The target is a monooxygenase from Zavarzinia, possibly just one domain of it: MSEAATRHEGPSNNMVGPVLRAGELADVIVEAIRRDNPDDDVNVIDKRAYLRVQVDGECVVRRATVEELLRRPFLMQEIEPILASFAGQIEATERYIRFFLDNRR

The starting binder is a nanobody, with both chains numbered sequentially: EVQLVESGGGLVQPGGSLRLSCVGSGRNFNSYTVGWYRQAPGQEPEFLARIYDETFTMYADSVKGRFTISRDLAKSTVYLQMDYLKPEDTAVYYCNAFNNNTEDEAWGQGTQVTVSS

This is the structural model for those sequences.
């Protein structure tokens, strides 16, 4: 698959990340993603009812960051009602959720 | 665009079981993520379960171990198997489908589940 040599977005789609039902928690998750992926451009496409978050190759969101932003305890399971979809593979633990490309090491 | 039809609701005694079905129309239904929600009168909708692909599902803690979401791709159908039903499971149950590529969303009309002796 050729990347970057053909100019449109399609030849390589390394973008990963969640699609979240819009609301207060979704806004907090987006901000947490920006903080937890500081070396990446975090692209957010706002479709009103949903927010699509796109990060190149790997996107992590950490419980600790969400707790800091909410100023209360947070369980990663609280994301479940608003996680409509995601791009990439998913690893979900008590401390973080990570979206990534299947063939990366 | 996809349209969803739920079925399988009804009246059941406490401790009983029901299997709900969500049938999707449309060629692309199998590429949608599908979730189940329920709503009792005067309450906020409650997330129950979502199937994202053949290897990843999520369940609300309130139903984990009692409810099982599954998918039959050949029949374009997602099931919610509900076991050990309790009176507090009484609600209208809705399926929701979301297409990650087109960002199209659909809701079914709902099916009533009533758990009562």

All structures and outcomes here are model predictions, not experimental results.

Do Asn96 to Asp and Glu103 to Gln give the nanobody better predicted affinity? Asn96 only grazes the target's Arg21, while Glu103 forms salt bridges with its Lys47 and Arg52. No, predicted affinity is far poorer, and no reliable pose emerges. Losing the charge that pairs with those basic residues is a plausible cause, though Asp96 could share the blame.

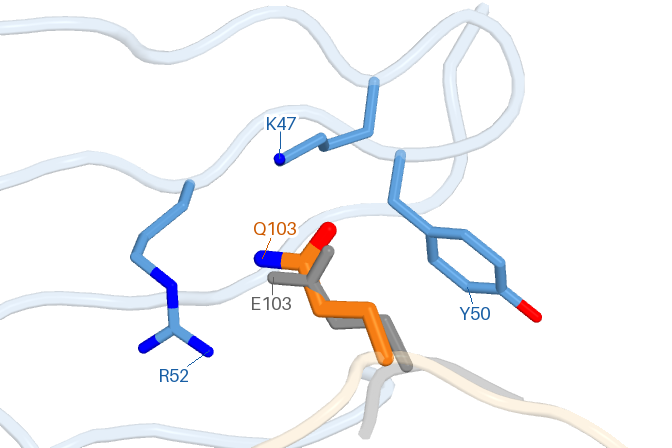
Glu103 to Gln near the target's Lys47 and Arg52, with the old side chain gray, the new one orange and target residues blue. Each close-up shows one of several predicted models, with close polar atoms joined by dashes; a bond that most other predictions lack is treated as absent in the text.

Does Glu105 to Lys tend to improve or spoil binding? The glutamate makes a salt bridge with the target's Arg21 and hydrogen-bonds to and rests against its Tyr50. It is predicted to spoil binding badly, leaving no convincing placement. Lysine probably brings repulsion by putting a positive charge beside Arg21.

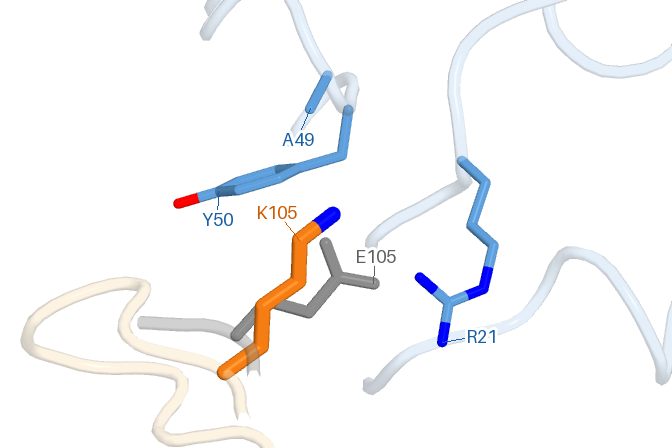
Glu105 to Lys beside the target's Arg21, Ala49 and Tyr50.

What is the effect of Phe98 to Leu? This ring in CDR3, the third binding loop, lies against the target's Val19, Tyr50, Ala84 and Ser85. It is strongly unfavourable: modelled binding suffers. Leucine reaches only Tyr50 and Ala84, and the binder's Asn100 and Glu103 lose polar contacts with target Arg52. A broad ring seems to both fill this patch and steady the loop.

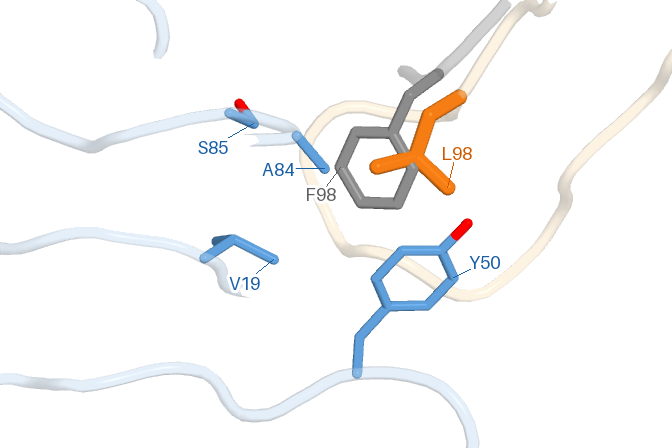
Phe98 to Leu among the target's Val19, Tyr50, Ala84 and Ser85.

Does Phe56 to Arg bind better than the parent sequence, the best design so far? Phe56, in CDR2, sits on the target's Phe86 and Ile90. No, computed affinity is much poorer, with no dependable pose. A charged, flexible side chain is likely a poor partner for these hydrophobic residues.

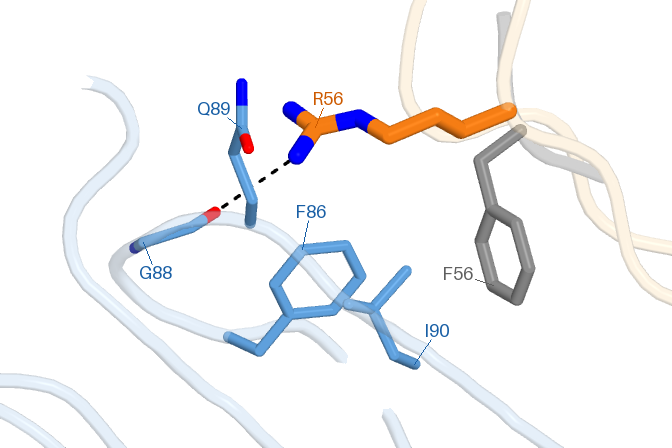
Phe56 to Arg by the target's Phe86 and Ile90.

Will Asn100 to Ile help or hurt? The asparagine hydrogen-bonds to the target's Arg52 and Ser85, and its backbone also bonds to Arg52. It is predicted to help, and this becomes the parent sequence. Isoleucine keeps the backbone bond and nestles against the target's His8, Val19, Arg52, Ser85, Phe86 and Ala87. The broader nonpolar contact apparently outweighs the lost side-chain hydrogen bonds.

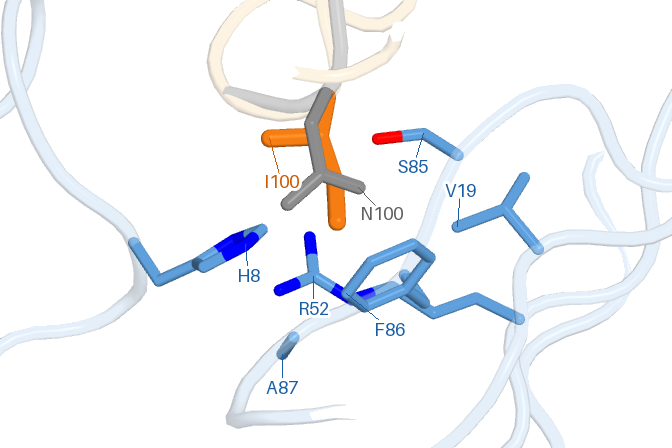
Asn100 to Ile amid the target's His8, Val19, Arg52, Ser85, Phe86 and Ala87.

How would you characterise Tyr59 to Asp together with Phe98 to Tyr? Tyr59 just brushes the target's Glu80, and Phe98 covers its Val19, Tyr50, Ala84 and Ser85. The step is favourable: predicted binding improves, and both substitutions carry forward. Each new residue touches what the old one did, so the contacts neither explain the gain nor show which substitution supplies it.

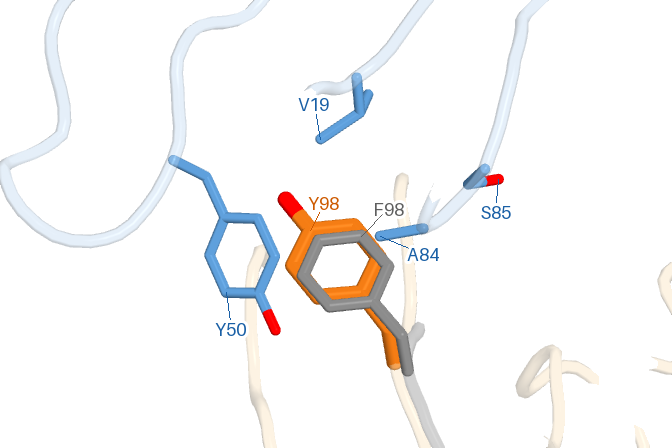
Phe98 to Tyr against the target's Val19, Tyr50, Ala84 and Ser85.

Do Phe56 to Tyr and Glu105 to Tyr raise affinity over the parent sequence? Phe56 rests on the target's Phe86 and Ile90, and Glu105 engages its Arg21 and Tyr50. Yes, predicted affinity is better, and both are kept. Tyr56 has the same partners, while Tyr105 trades the salt bridge for packing on target Ala49 and Tyr50.

Elsewhere, the binder's Tyr37 settles against target Pro81, its Arg50 bonds to the backbone of target Ala84, and its Asn96 bonds to target Tyr50. This suggests a snugger overall fit, though this step alone cannot divide the credit.

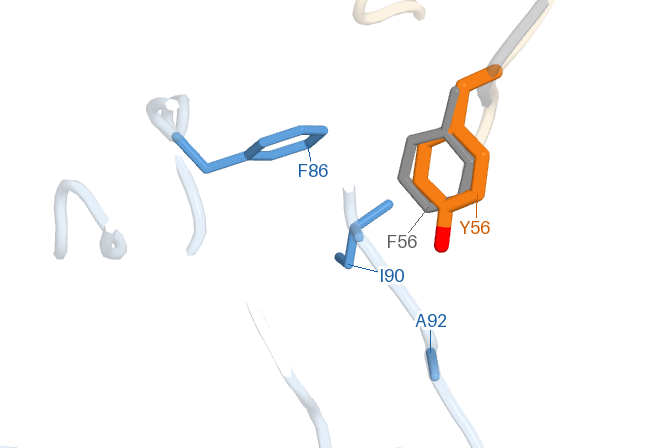
Phe56 to Tyr near the target's Phe86, Ile90 and Ala92.

Do Tyr52 to Trp and Ile100 to Val tend to improve or spoil binding? The binder's Tyr52 hydrogen-bonds to the backbone of target Leu83 and lies along Leu83, Ser85 and Phe86, while Ile100 spans the target's Val19, Arg52 and Ser85 to Ala87. They spoil modelled binding severely. Tryptophan touches only Phe86, and valine loses Val19 and Ser85. The binder's Thr33 and Arg50 also swap their bonds to the target's Ala84 backbone for other partners, so poorer fit at either site may shift the interface.

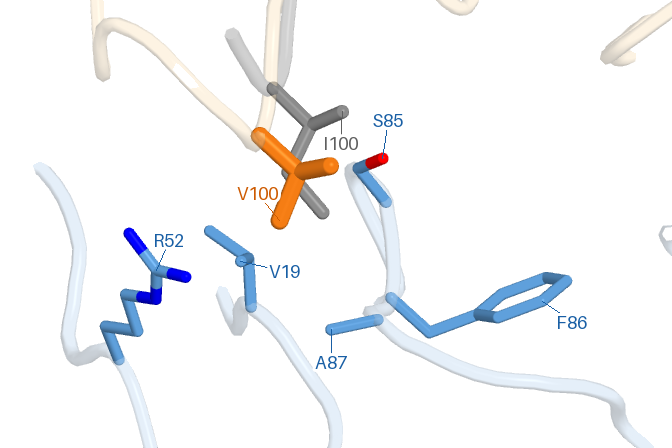
Ile100 to Val beside the target's Val19, Arg52, Ser85, Phe86 and Ala87.

What do Asp59 to Asn and Tyr98 to Trp do to binding? Asp59 hardly meets the target's Glu80, and Tyr98 covers its Val19, Tyr50, Ala84 and Ser85. The effect is unfavourable: predicted binding suffers. Both keep their neighbours, but the binder's Thr33 and Arg50 again let go of target Ala84. The larger ring may nudge the nanobody aside, although Asn59 cannot be ruled out.

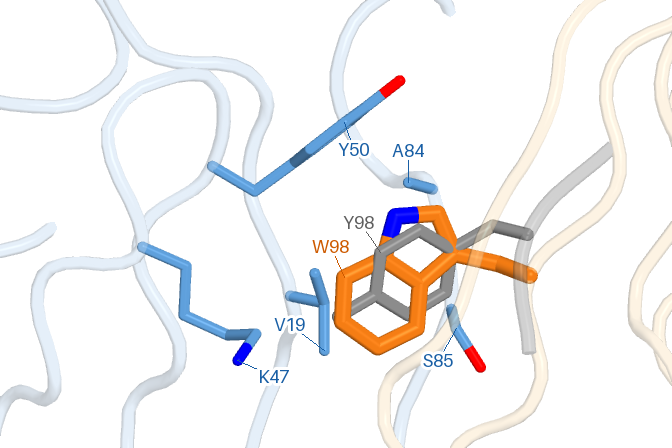
Tyr98 to Trp among the target's Val19, Tyr50, Ala84 and Ser85.

Does returning Tyr56 to Phe give better affinity? The tyrosine leans on the target's Phe86 and Ile90. No, computed affinity is about equal, and the parent sequence keeps Tyr56. Phenylalanine makes the same contacts, so the hydroxyl looks dispensable. That points to Tyr105 as the main source of the gain when the two arrived together.

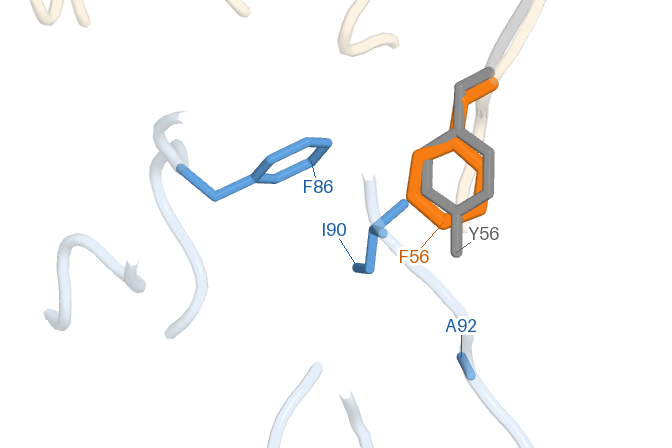
Tyr56 to Phe near the target's Phe86, Ile90 and Ala92.

Is binding helped or harmed by Tyr98 to Phe with Tyr105 to Glu? Tyr98 occupies the patch around the target's Val19 and Ala84, and Tyr105 lies on its Ala49 and Tyr50. Predicted binding is greatly harmed. Phe98 keeps the same partners and Glu105 regains the salt bridge to target Arg21, but the packing at 105 goes, as does binder Thr33's bond to target Ala84. The salt bridge seems a poor exchange for the ring, though the missing hydroxyl at 98 may matter too.

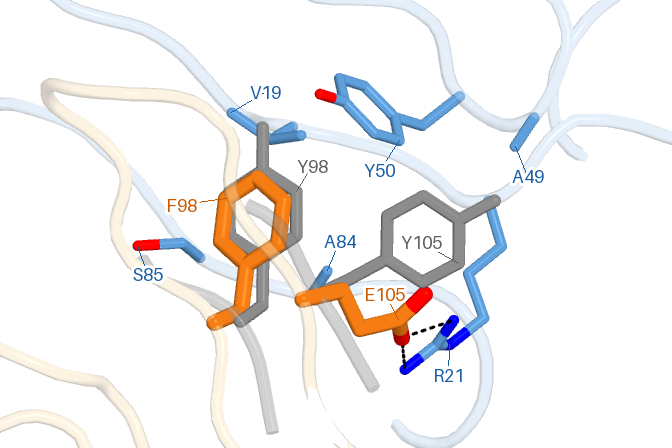
Tyr98 to Phe and Tyr105 to Glu with the target's Val19, Arg21, Ala49, Tyr50 and Ala84.

How does Asn96 to Trp affect binding? The asparagine hydrogen-bonds to the target's Tyr50. The effect is very unfavourable in the model. Tryptophan retains that bond and adds packing on target Tyr50 and Ala84, yet the binder's Thr33 and Tyr37 lose their bonds to the target backbone at Ala84 and Pro81. Its bulk probably displaces contacts worth more than those it adds.

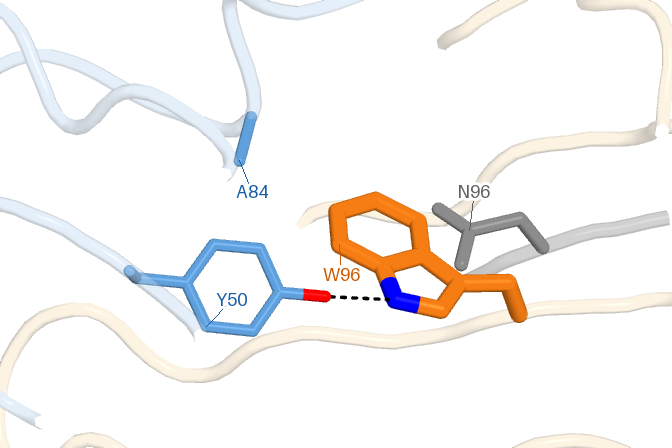
Asn96 to Trp beside the target's Tyr50 and Ala84.

Does Glu103 to Arg improve on the parent sequence's affinity? At this point the glutamate rests against the target's Lys47 and forms a salt bridge with it. No, expected affinity is far poorer, and the model finds no trustworthy pose. Arginine would face a like charge. Together with the earlier glutamine variant, this suggests the site prefers an acid.

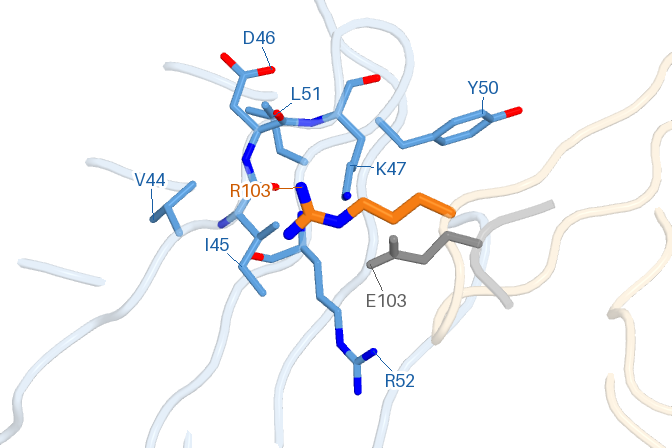
Glu103 to Arg, laid onto the earlier design's pose, near the target's Lys47 and Arg52.

Would Tyr52 to Arg and Tyr98 to Arg improve or spoil binding? The binder's Tyr52 contacts the target's Leu83, Ser85 and Phe86, and Tyr98 its Val19, Tyr50, Ala84 and Ser85. They are predicted to spoil it drastically, with no credible complex. Both replace a well-seated ring with a positive charge on a largely uncharged patch, and either could be responsible.

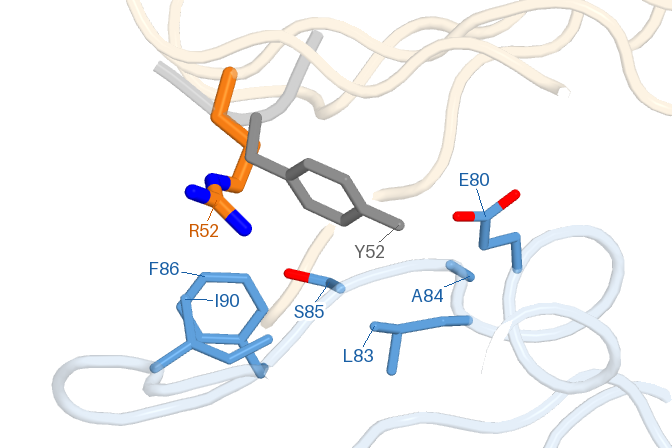
Tyr52 to Arg, laid onto the earlier design's pose, near the target's Leu83, Ser85 and Phe86.

How would you describe the effect of Ile100 to Met? Isoleucine touches the target's Val19, Arg52, Ser85, Phe86 and Ala87. It is neutral: predicted binding is essentially unaltered, and Ile100 stays. Methionine keeps the backbone bond to Arg52 and all that packing except at Ser85, although binder Arg50 loses its bond to target Ala84. The site seems to accept different hydrophobic shapes with enough reach.

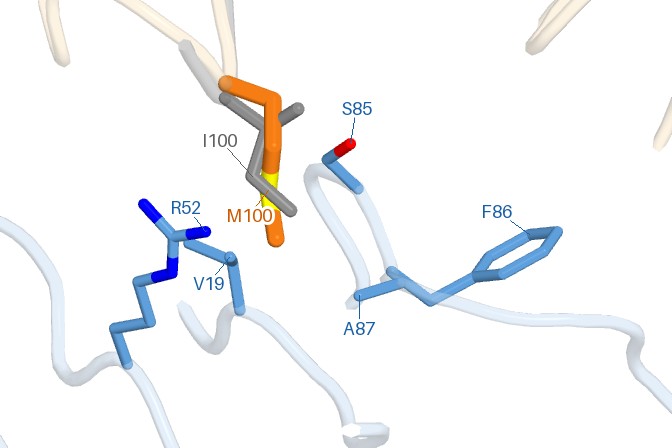
Ile100 to Met amid the target's Val19, Arg52, Phe86 and Ala87.

Do Tyr52 to Gly and Tyr105 to Asp yield better affinity? The first ring lies along the target's Leu83, Ser85 and Phe86, the second on its Ala49 and Tyr50. No, modelled affinity is much poorer. Glycine makes no lasting contact, and aspartate touches and hydrogen-bonds to Tyr50 but loses Ala49. Removing both rings probably sacrifices too much packing, in shares this step cannot separate.

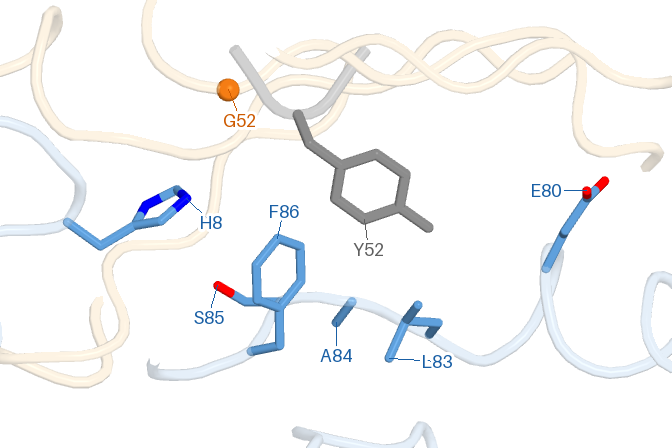
Tyr52 to Gly beside the target's Leu83, Ser85 and Phe86.

Do Arg50 to Lys and Tyr98 to Phe tend to strengthen or weaken binding? The binder's Arg50 touches target Ala84 and bonds to its backbone, and Tyr98 also contacts Ala84, along with target Val19, Tyr50 and Ser85. Predicted binding weakens sharply. Lysine bonds to the target backbone at Glu80 and Leu83 instead, Phe98 keeps its partners, and binder Thr33 leaves Ala84. Lysine may be unable to mimic arginine's broad hydrogen-bonding tip, but Phe98 also featured in an earlier large loss, so the cause stays open.

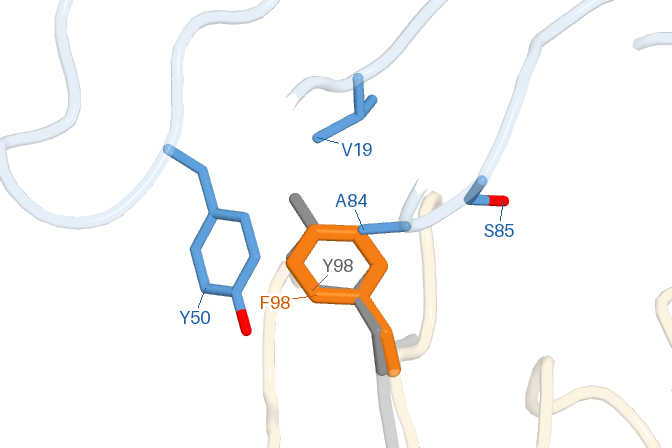
Tyr98 to Phe against the target's Val19, Tyr50, Ala84 and Ser85.

What is the effect of Thr33 to Val with Tyr52 to His? These binder residues hydrogen-bond to the target backbone at Ala84 and Leu83 respectively, and both touch its Ser85. It is strongly unfavourable: no well-defined complex is predicted. Valine lacks threonine's hydroxyl and histidine is shorter than tyrosine, so both backbone bonds may be out of reach.

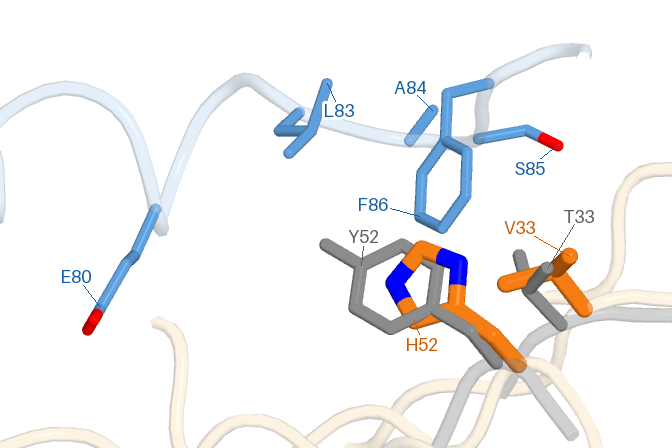
Tyr52 to His and Thr33 to Val near the target's Leu83, Ala84, Ser85 and Phe86.

The best design overall carries Phe56 to Tyr, Tyr59 to Asp, Phe98 to Tyr, Asn100 to Ile and Glu105 to Tyr. It has a confidently modelled interface and is predicted to bind far better than the starting nanobody: EVQLVESGGGLVQPGGSLRLSCVGSGRNFNSYTVGWYRQAPGQEPEFLARIYDETYTMDADSVKGRFTISRDLAKSTVYLQMDYLKPEDTAVYYCNAYNINTEDYAWGQGTQVTVSS

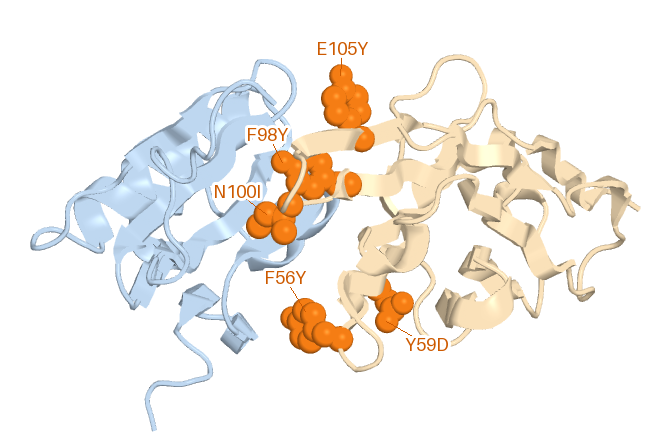
The final complex, with the target pale blue, the binder pale orange and side chains that differ from the start as orange spheres.

For this target, the predictions favour a binder that hydrogen-bonds to the exposed backbone from Pro81 to Ala84, here through its Tyr37, Tyr52, Thr33 and Arg50. Around those bonds they favour rings: Phe or Tyr at 56 over target Phe86 and Ile90, Tyr at 98 over target Val19 and Ala84, and Tyr at 105 on target Ala49 and Tyr50. Position 100 suits Ile or Met, 96 a small polar Asn, and 103 a Glu facing target Lys47. The contribution of Asp59 remains unresolved.

The predictions argue against positive charge at binder positions 56, 103 and 105, against leucine at 98, and against tryptophan at 96. Every variant that replaces the binder's Tyr52 also fares badly, though always alongside another substitution. Above all, they favour added packing that leaves the hydrogen bonds to the target's backbone in place.